# A minibinder against a probable thymidylate kinase

We start with a 76-residue minibinder that lays its second and third helices against a mostly helical face of a probable thymidylate kinase from a Candidatus Bathyarchaeota archaeon. Every structure and binding outcome here is computed rather than measured.

The target: MTLKVGVFIVIEGIDGAGKTLHSKNLCLQLHRRGYLARYTAEPSGNVIGRLLRREFLNRRKAPPEVETLLFAADRLQHLRDEVVPTLRRGGIVVSDRYLYASIAYQGAQKVDIEWIRYVNRFAPKPDLAIYLDVPAEVAMSRIRRGRSLMERLEFEKKVRAIYLKLVKDGELTYIDGDRPVEDVDKDILNLTMEAITKKHRVGAR

The starting design: MSIKEIMRQILDELEELLEASGAENSNIAIVIRYFRRRVDDSDDDDDDDDDDELLVAILYVADQIRAMIAWRRRRR

Structure prediction before any mutation:
Amino acid sequence: MTLKVGVFIVIEGIDGAGKTLHSKNLCLQLHRRGYLARYTAEPSGNVIGRLLRREFLNRRKAPPEVETLLFAADRLQHLRDEVVPTLRRGGIVVSDRYLYASIAYQGAQKVDIEWIRYVNRFAPKPDLAIYLDVPAEVAMSRIRRGRSLMERLEFEKKVRAIYLKLVKDGELTYIDGDRPVEDVDKDILNLTMEAITKKHRVGAR
Amino acid sequence: MSIKEIMRQILDELEELLEASGAENSNIAIVIRYFRRRVDDSDDDDDDDDDDELLVAILYVADQIRAMIAWRRRRR
């Protein structure tokens, strides 16, 4: 089933919060309900997204300002090439991260958050943006590689604090992710169905 | 004109635009310097894939920089 207008869903969280699992489970549940649902993630598979991943893997540390602009550019290319066309076909896009990850991660690297918002000002607002909250210690225990790095734990705590501020400011919708997978999936689906109904009701006349 | 020369020309134009805007010590200046170093460090011989990807990144970043400078002028 395709909608008259597509629905753009974003799932955010720190590394190890379960974003990929819950995003894919949401898409599966939406498919079972007859929707055209597409899972996607940032960085994209496009040229800029591949450059971003190569820079991390090559241990080259780009200044966080460079990362900010590259993520913003990759995001716009990804929107044009994948997200917007799916929405125009009446599909549901479930994005594993979006501009909120730039605010949280580059903000934790001390890039000016107002500048991060400015470079992302042309990115459309999603219909629903969920923050999947897991304590940094719990998230790190879920990651098999790198879990012994104390500096990484302290960084992820800073990232989580910025995500929680976005929740407090009303930009992200909070879900406690430190619960059984089935309970988290149910809450995500309920919020998603509410967003679909709201957007469908506005266009149903 | 080689891909490296095209990239240098774009970065030169961005630097001129930045200087004309009065923002020489901004986050944008950091970005331009990073890409110039990447272009100067790239091997000319036979890594065309890396140069092509770098050019695409520079083009998209340049669009962001131009939009930022235009936004600042409209705020005035």

On binder helix 2, Ile30, Val31, Tyr34 and Phe35 cover the target around Pro63, Glu65 and Val66. From helix 3, Tyr60 reaches target Ile48 and Ala73, Val61 meets target Leu69, and Met68 and Trp71 lean on target Tyr118. The binder's Asp50 and Glu53 pair with target arginines. Each mutant is built on the best design so far, which we call the baseline, and compared with it.

1. We begin with Ala57Gly + Tyr60Trp. Ala57 grazes target Ile48, Leu51 and Leu70, while Tyr60 lies against target Ile48, Ala73 and Gln77 and hydrogen-bonds to Arg80. Predicted binding is improved, and both swaps enter the baseline. Gly57 just brushes target Leu51, and Trp60 rests on target Ile48, Ala73 and Arg80. The broader ring may repay the lost hydrogen bond, perhaps with glycine making room, but we cannot separate their effects.

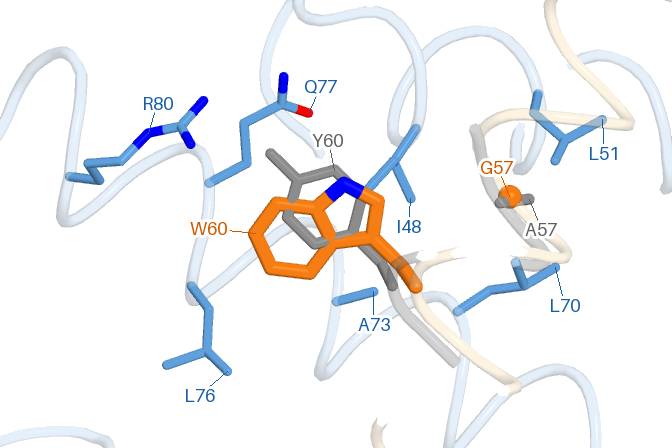
Tyr60Trp and Ala57Gly near target Ile48, Leu51, Ala73 and Arg80, with old side chains gray, new ones orange and target residues blue. The close-ups each come from a single predicted structure, whose polar contacts are dashed; some don't hold up in repeat predictions, and the text doesn't count them.

2. Next comes Ile30Arg + Tyr34Trp, on helix 2. Ile30 touches target Pro63 and Glu65; Tyr34 fits against target Ala62, Pro63 and Val66 and hydrogen-bonds to Glu55. Predicted affinity is much lower, and the binder cannot be placed reliably. Two larger side chains may crowd this target loop.

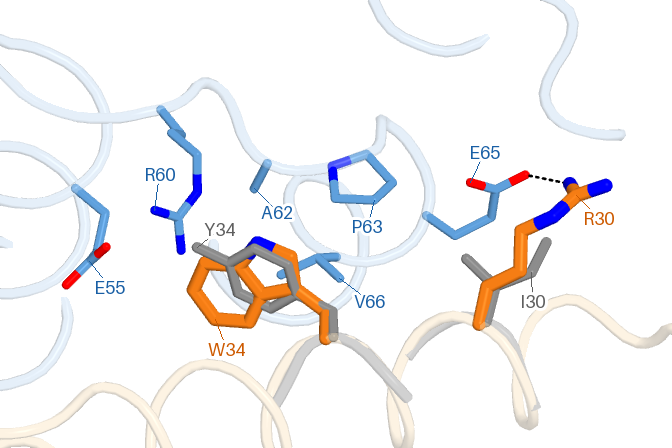
Tyr34Trp and Ile30Arg beside target Glu55, Ala62, Pro63, Glu65 and Val66.

3. On helix 3 we have Asp50His + Glu53Arg + Gln64Asn. Asp50 forms a salt bridge with target Arg54, Glu53 pairs with target Arg50 and Arg54 and touches Val47, and Gln64 meets target Leu69. Predicted binding is sharply reduced, leaving no dependable pose. Removing two acids and adding a positive charge plausibly turns attraction to the target's arginines into repulsion.

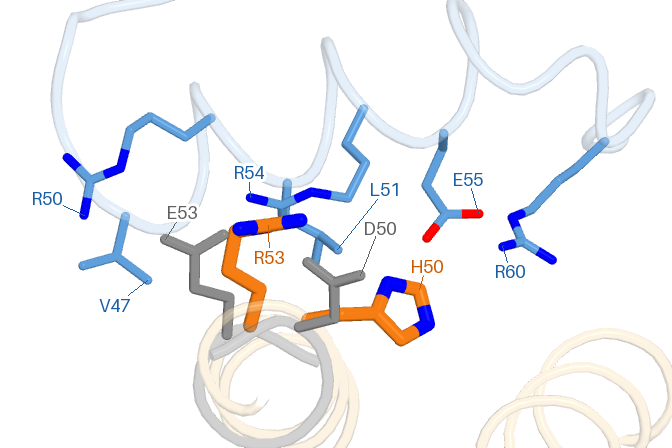
Glu53Arg and Asp50His, laid onto the baseline pose, near target Val47, Arg50 and Arg54.

4. Now take Phe35Leu + Arg38Gln + Gly57Gln. Phe35 covers target Val66 and Leu70, Arg38 pairs with target Glu55 while lying against the like-charged Arg60, and Gly57 skims target Leu51. The combination is expected to reduce affinity greatly. With no trustworthy pose, we can only suspect lost aromatic packing, a lost salt bridge or crowding at position 57.

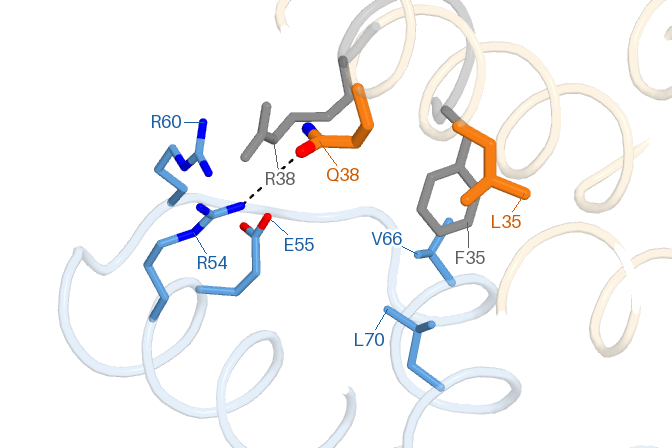
Arg38Gln and Phe35Leu with target Glu55, Arg60, Val66 and Leu70.

5. Ile30Arg + Glu53Gln changes the isoleucine on target Pro63 and Glu65, and the acid facing target Val47, Arg50 and Arg54. Predicted affinity is lower. Arg30 gains a salt bridge to target Glu65 but leaves Pro63, Gln53 keeps only target Val47, and binder Met68 slips off target Leu69. The new charge pair apparently fails to cover these losses.

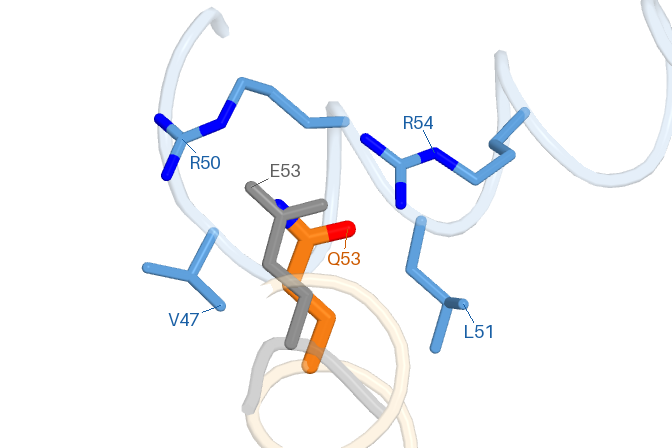
Glu53Gln beside target Val47, Arg50 and Arg54.

6. Consider Val31Ala + Arg38His + Ala67Lys. Val31 nestles among target Glu65, Val66 and Leu69, Arg38 contacts target Glu55 and Arg60, and Ala67 lightly touches target Tyr118 and Arg121. Predicted binding is greatly reduced, and no clear pose emerges. Alanine may leave a hollow, and lysine could repel target Arg121.

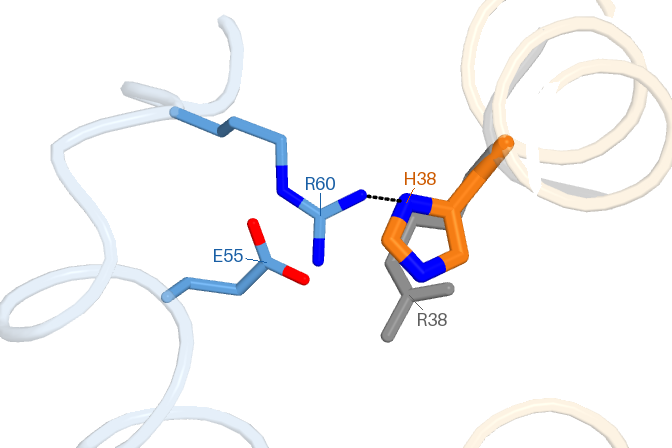
Arg38His with target Glu55 and Arg60.

7. Tyr34Phe + Met68Pro removes the hydroxyl that bonds to target Glu55 and replaces the methionine on target Leu69, Trp115 and Tyr118. Here predicted affinity is far lower, and the binder's placement is uncertain. Proline, lacking a backbone amide hydrogen, probably disturbs helix 3, so we learn little about the phenylalanine.

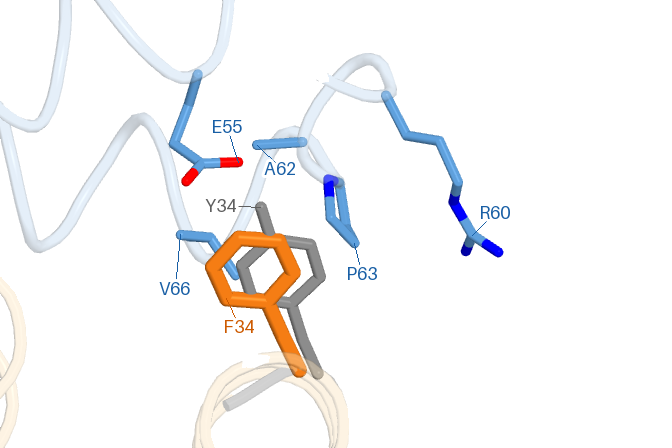
Tyr34Phe near target Glu55, Ala62, Pro63 and Val66.

8. In Val61Met + Met68Ala, both original residues touch target Leu69, and Met68 also reaches target Trp115 and Tyr118. These swaps are expected to reduce affinity severely. There is no reliable complex to inspect, but methionine may be too long at 61, or alanine too small at 68.

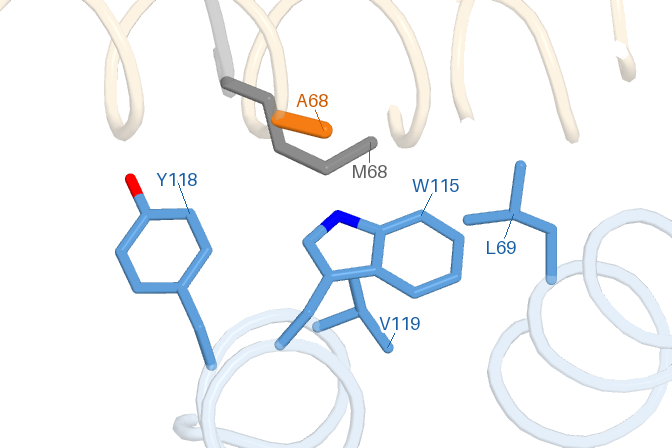
Met68Ala among target Leu69, Trp115, Tyr118 and Val119.

9. We turn to Ile28Glu + Trp71His. Ile28 has no consistent partner on the target, and Trp71 leans on target Tyr118. Predicted affinity is higher, so we carry both forward. Glu28 hydrogen-bonds to target Trp115, while His71 keeps the contact with target Tyr118. The added bond may help, even though binder Met68 leaves target Leu69 and binder Arg38 now sits near the like charge of target Arg54.

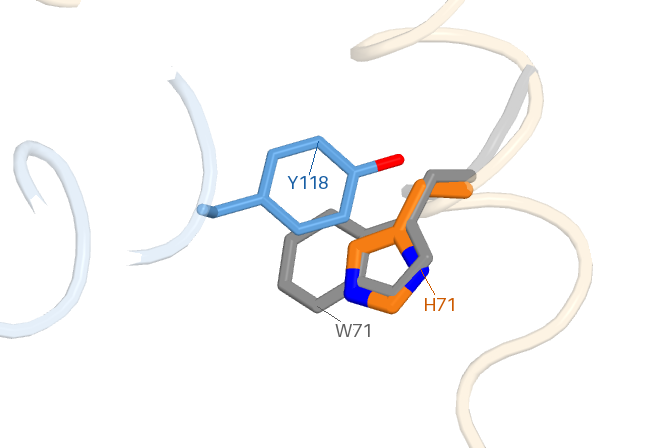
Trp71His beside target Tyr118.

10. Ile30Arg + Glu53Asp revisits the isoleucine on target Pro63 and Glu65 and shortens the acid paired with target Arg50 and Arg54. Predicted binding is reduced. Asp53 retains its partners, whereas Arg30 trades its packing for a salt bridge to target Glu65. That trade may be unfavorable in this setting.

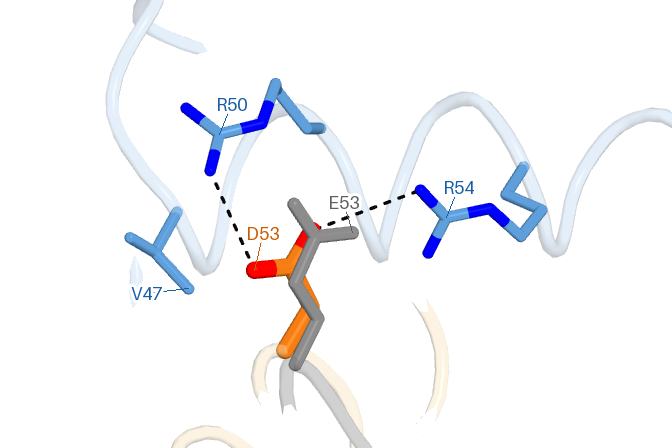
Glu53Asp with target Val47, Arg50 and Arg54.

11. Tyr34Arg + Met68His replaces the ring against target Glu55, Ala62, Pro63 and Val66, and the methionine now on target Trp115, Tyr118 and Val119. Predicted affinity is much lower, with no convincing pose. Both swaps put more polar groups against largely nonpolar surfaces, where shedding water is probably costly.

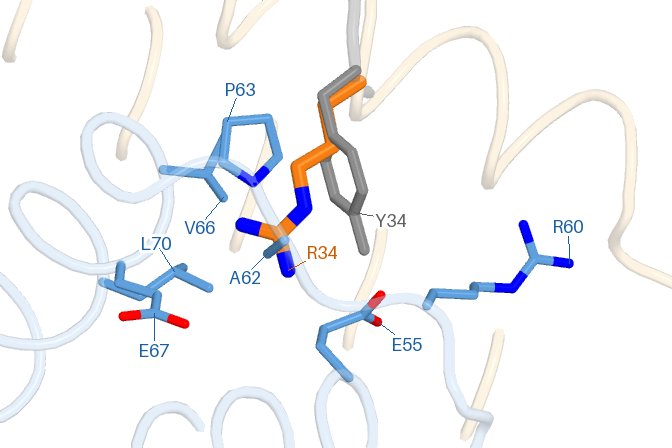
Tyr34Arg, laid onto the baseline pose, near target Glu55, Arg60, Pro63 and Val66.

12. Now Ile30Arg + Asp51Thr + Glu53Asp. Ile30 sits on target Pro63 and Glu65, Asp51 makes no lasting contact, and Glu53 faces target Val47, Arg50 and Arg54. Together they are expected to reduce affinity. Arg30 touches and pairs with target Glu65 but loses Pro63, a possible cause. Thr51 stays unengaged, Asp53 keeps its partners, and binder Arg38 is no longer near target Arg54.

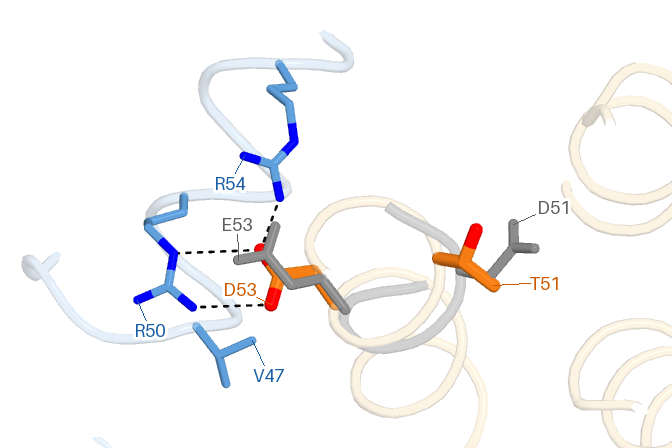
Glu53Asp and Asp51Thr with target Val47, Arg50 and Arg54.

13. Asn27Ser + Tyr34Arg alters the asparagine on target Glu65 and Trp115, and the tyrosine at the target's Ala62 and Pro63 loop. Predicted binding is strongly reduced, and the pose is again uncertain. Losing the ring may matter, as may a positive charge near target Arg60, though serine could share the blame.

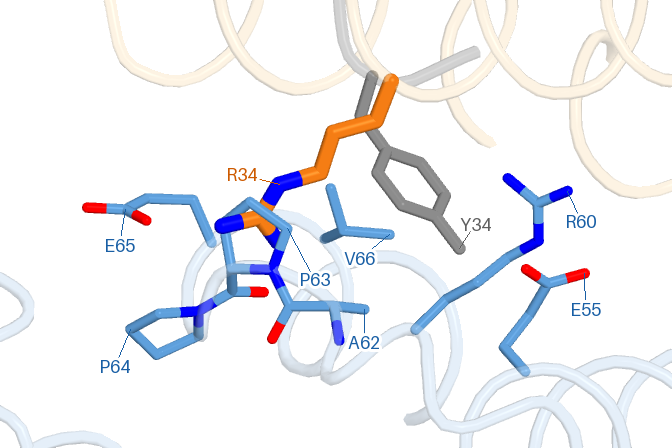
Tyr34Arg, overlaid on the baseline pose, beside target Arg60, Ala62, Pro63 and Glu65.

14. Val31Tyr + Val61Pro changes two valines that meet target Leu69, with Val31 also touching target Glu65 and Val66. Predicted affinity is far lower, and no credible arrangement appears. Tyrosine may overfill a snug space, while proline may kink helix 3.

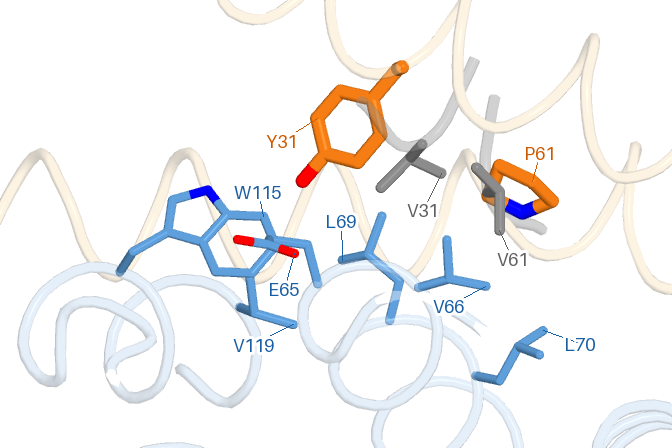
Val31Tyr and Val61Pro, laid onto the baseline pose, around target Glu65, Val66, Leu69 and Leu70.

15. Next is Glu53Asp + Ala67Gly + Met68Val. Glu53 faces target Val47, Arg50 and Arg54, Ala67 brushes target Tyr118 and Arg121, and Met68 covers target Trp115, Tyr118 and Val119. Predicted binding is improved, and all three swaps join the baseline. Asp53 loses the bridge to target Arg54, Gly67 remains peripheral, and Val68 keeps only target Tyr118. Binder Gln64 gains packing against target Leu69, but the contacts do not readily explain the result.

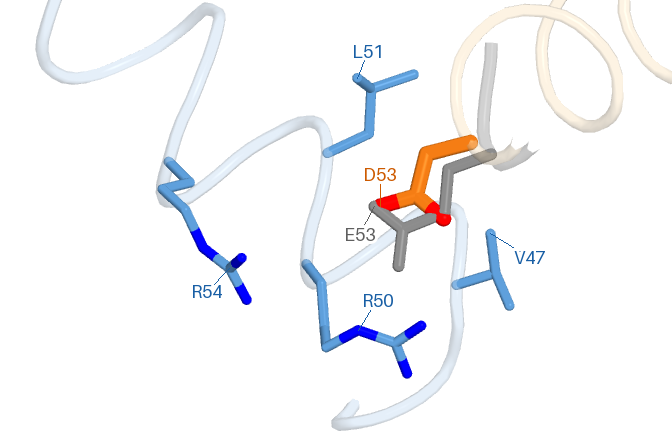
Glu53Asp near target Val47, Arg50, Leu51 and Arg54.

16. Take Arg38Val + Gln64Leu. Arg38 now lies against the like-charged target Arg60, and Gln64 touches target Leu69 and hydrogen-bonds to its backbone. The pair is expected to enhance affinity, and we keep both. Val38 still touches target Arg60, and Leu64 spreads across target Leu69, Ala72 and Ala73. Binder Val56 gains target Ile48, while binder Asp53 loses its bridge to target Arg50. Less repulsion and broader nonpolar packing are both plausible reasons.

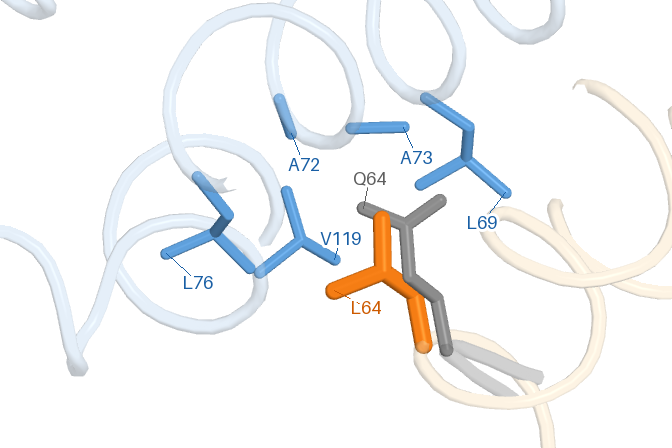
Gln64Leu among target Leu69, Ala72, Ala73 and Leu76.

17. In Asn27Lys + Ile30Arg + Asp49Glu, Asn27 starts on target Glu65 and Trp115, Ile30 on target Pro63 and Glu65, and Asp49 without a regular partner. Predicted binding is essentially unchanged, so the baseline stays. Lys27 keeps the same neighbors, Arg30 only grazes target Glu65, and Glu49 remains unengaged. Binder Leu54 picks up target Phe56, perhaps offsetting the packing lost at position 30.

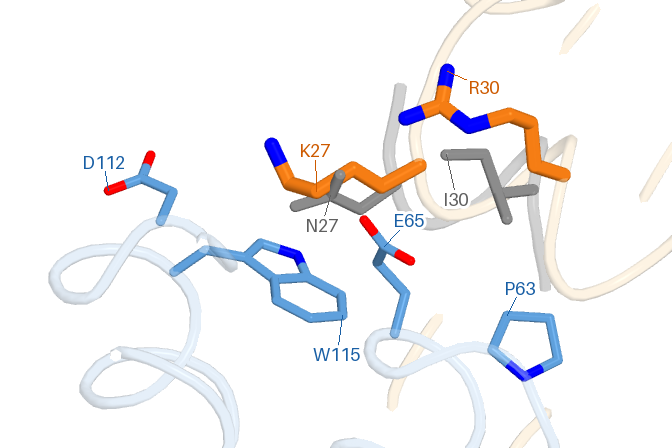
Asn27Lys and Ile30Arg near target Pro63, Glu65, Asp112 and Trp115.

The best design is therefore mutant 16, which carries Ile28Glu + Arg38Val + Glu53Asp + Ala57Gly + Tyr60Trp + Gln64Leu + Ala67Gly + Met68Val + Trp71His. Its interface is confidently modelled, and predicted binding is greatly improved over the start.

Its sequence: MSIKEIMRQILDELEELLEASGAENSNEAIVIRYFRRVVDDSDDDDDDDDDDDLLVGILWVADLIRGVIAHRRRRR

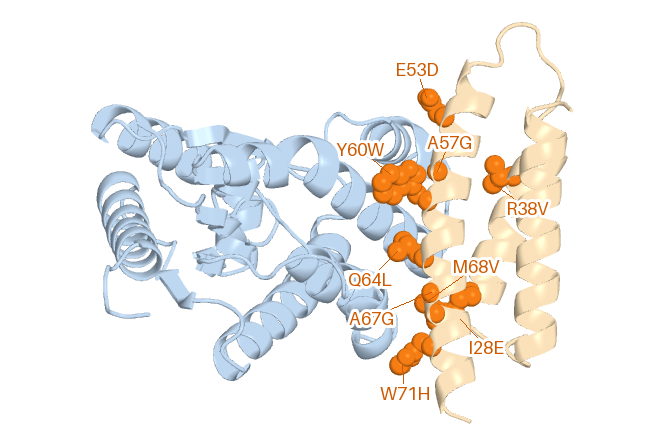
The final complex, with the target pale blue, the binder pale orange and side chains that differ from the start as orange spheres.

So what does this target want? Because the swaps always come in groups, each preference is an inference. The predictions favor a nonpolar center, with binder Val31, Phe35, Val61, Leu64 and Ile65 covering the target helix from Val66 to Ala73. They favor aromatic rings on either side: binder Tyr34 against target Phe56 and Pro63, and binder Trp60 between target Ile48 and Arg80.

Around the rim, they favor acids at binder positions 50 and 53 facing target Arg54, a hydrogen-bond acceptor at 28 for target Trp115, and a small nonpolar residue at 38 beside target Arg60. Binder Val68 and His71 suffice at target Tyr118. Arginine at binder position 30 never appears in an improved mutant, so isoleucine remains the safer choice. The predictions argue against prolines in helix 3, positive charge facing the target's arginines, replacing binder Tyr34, and changing the size of the binder's valines at 31 and 61.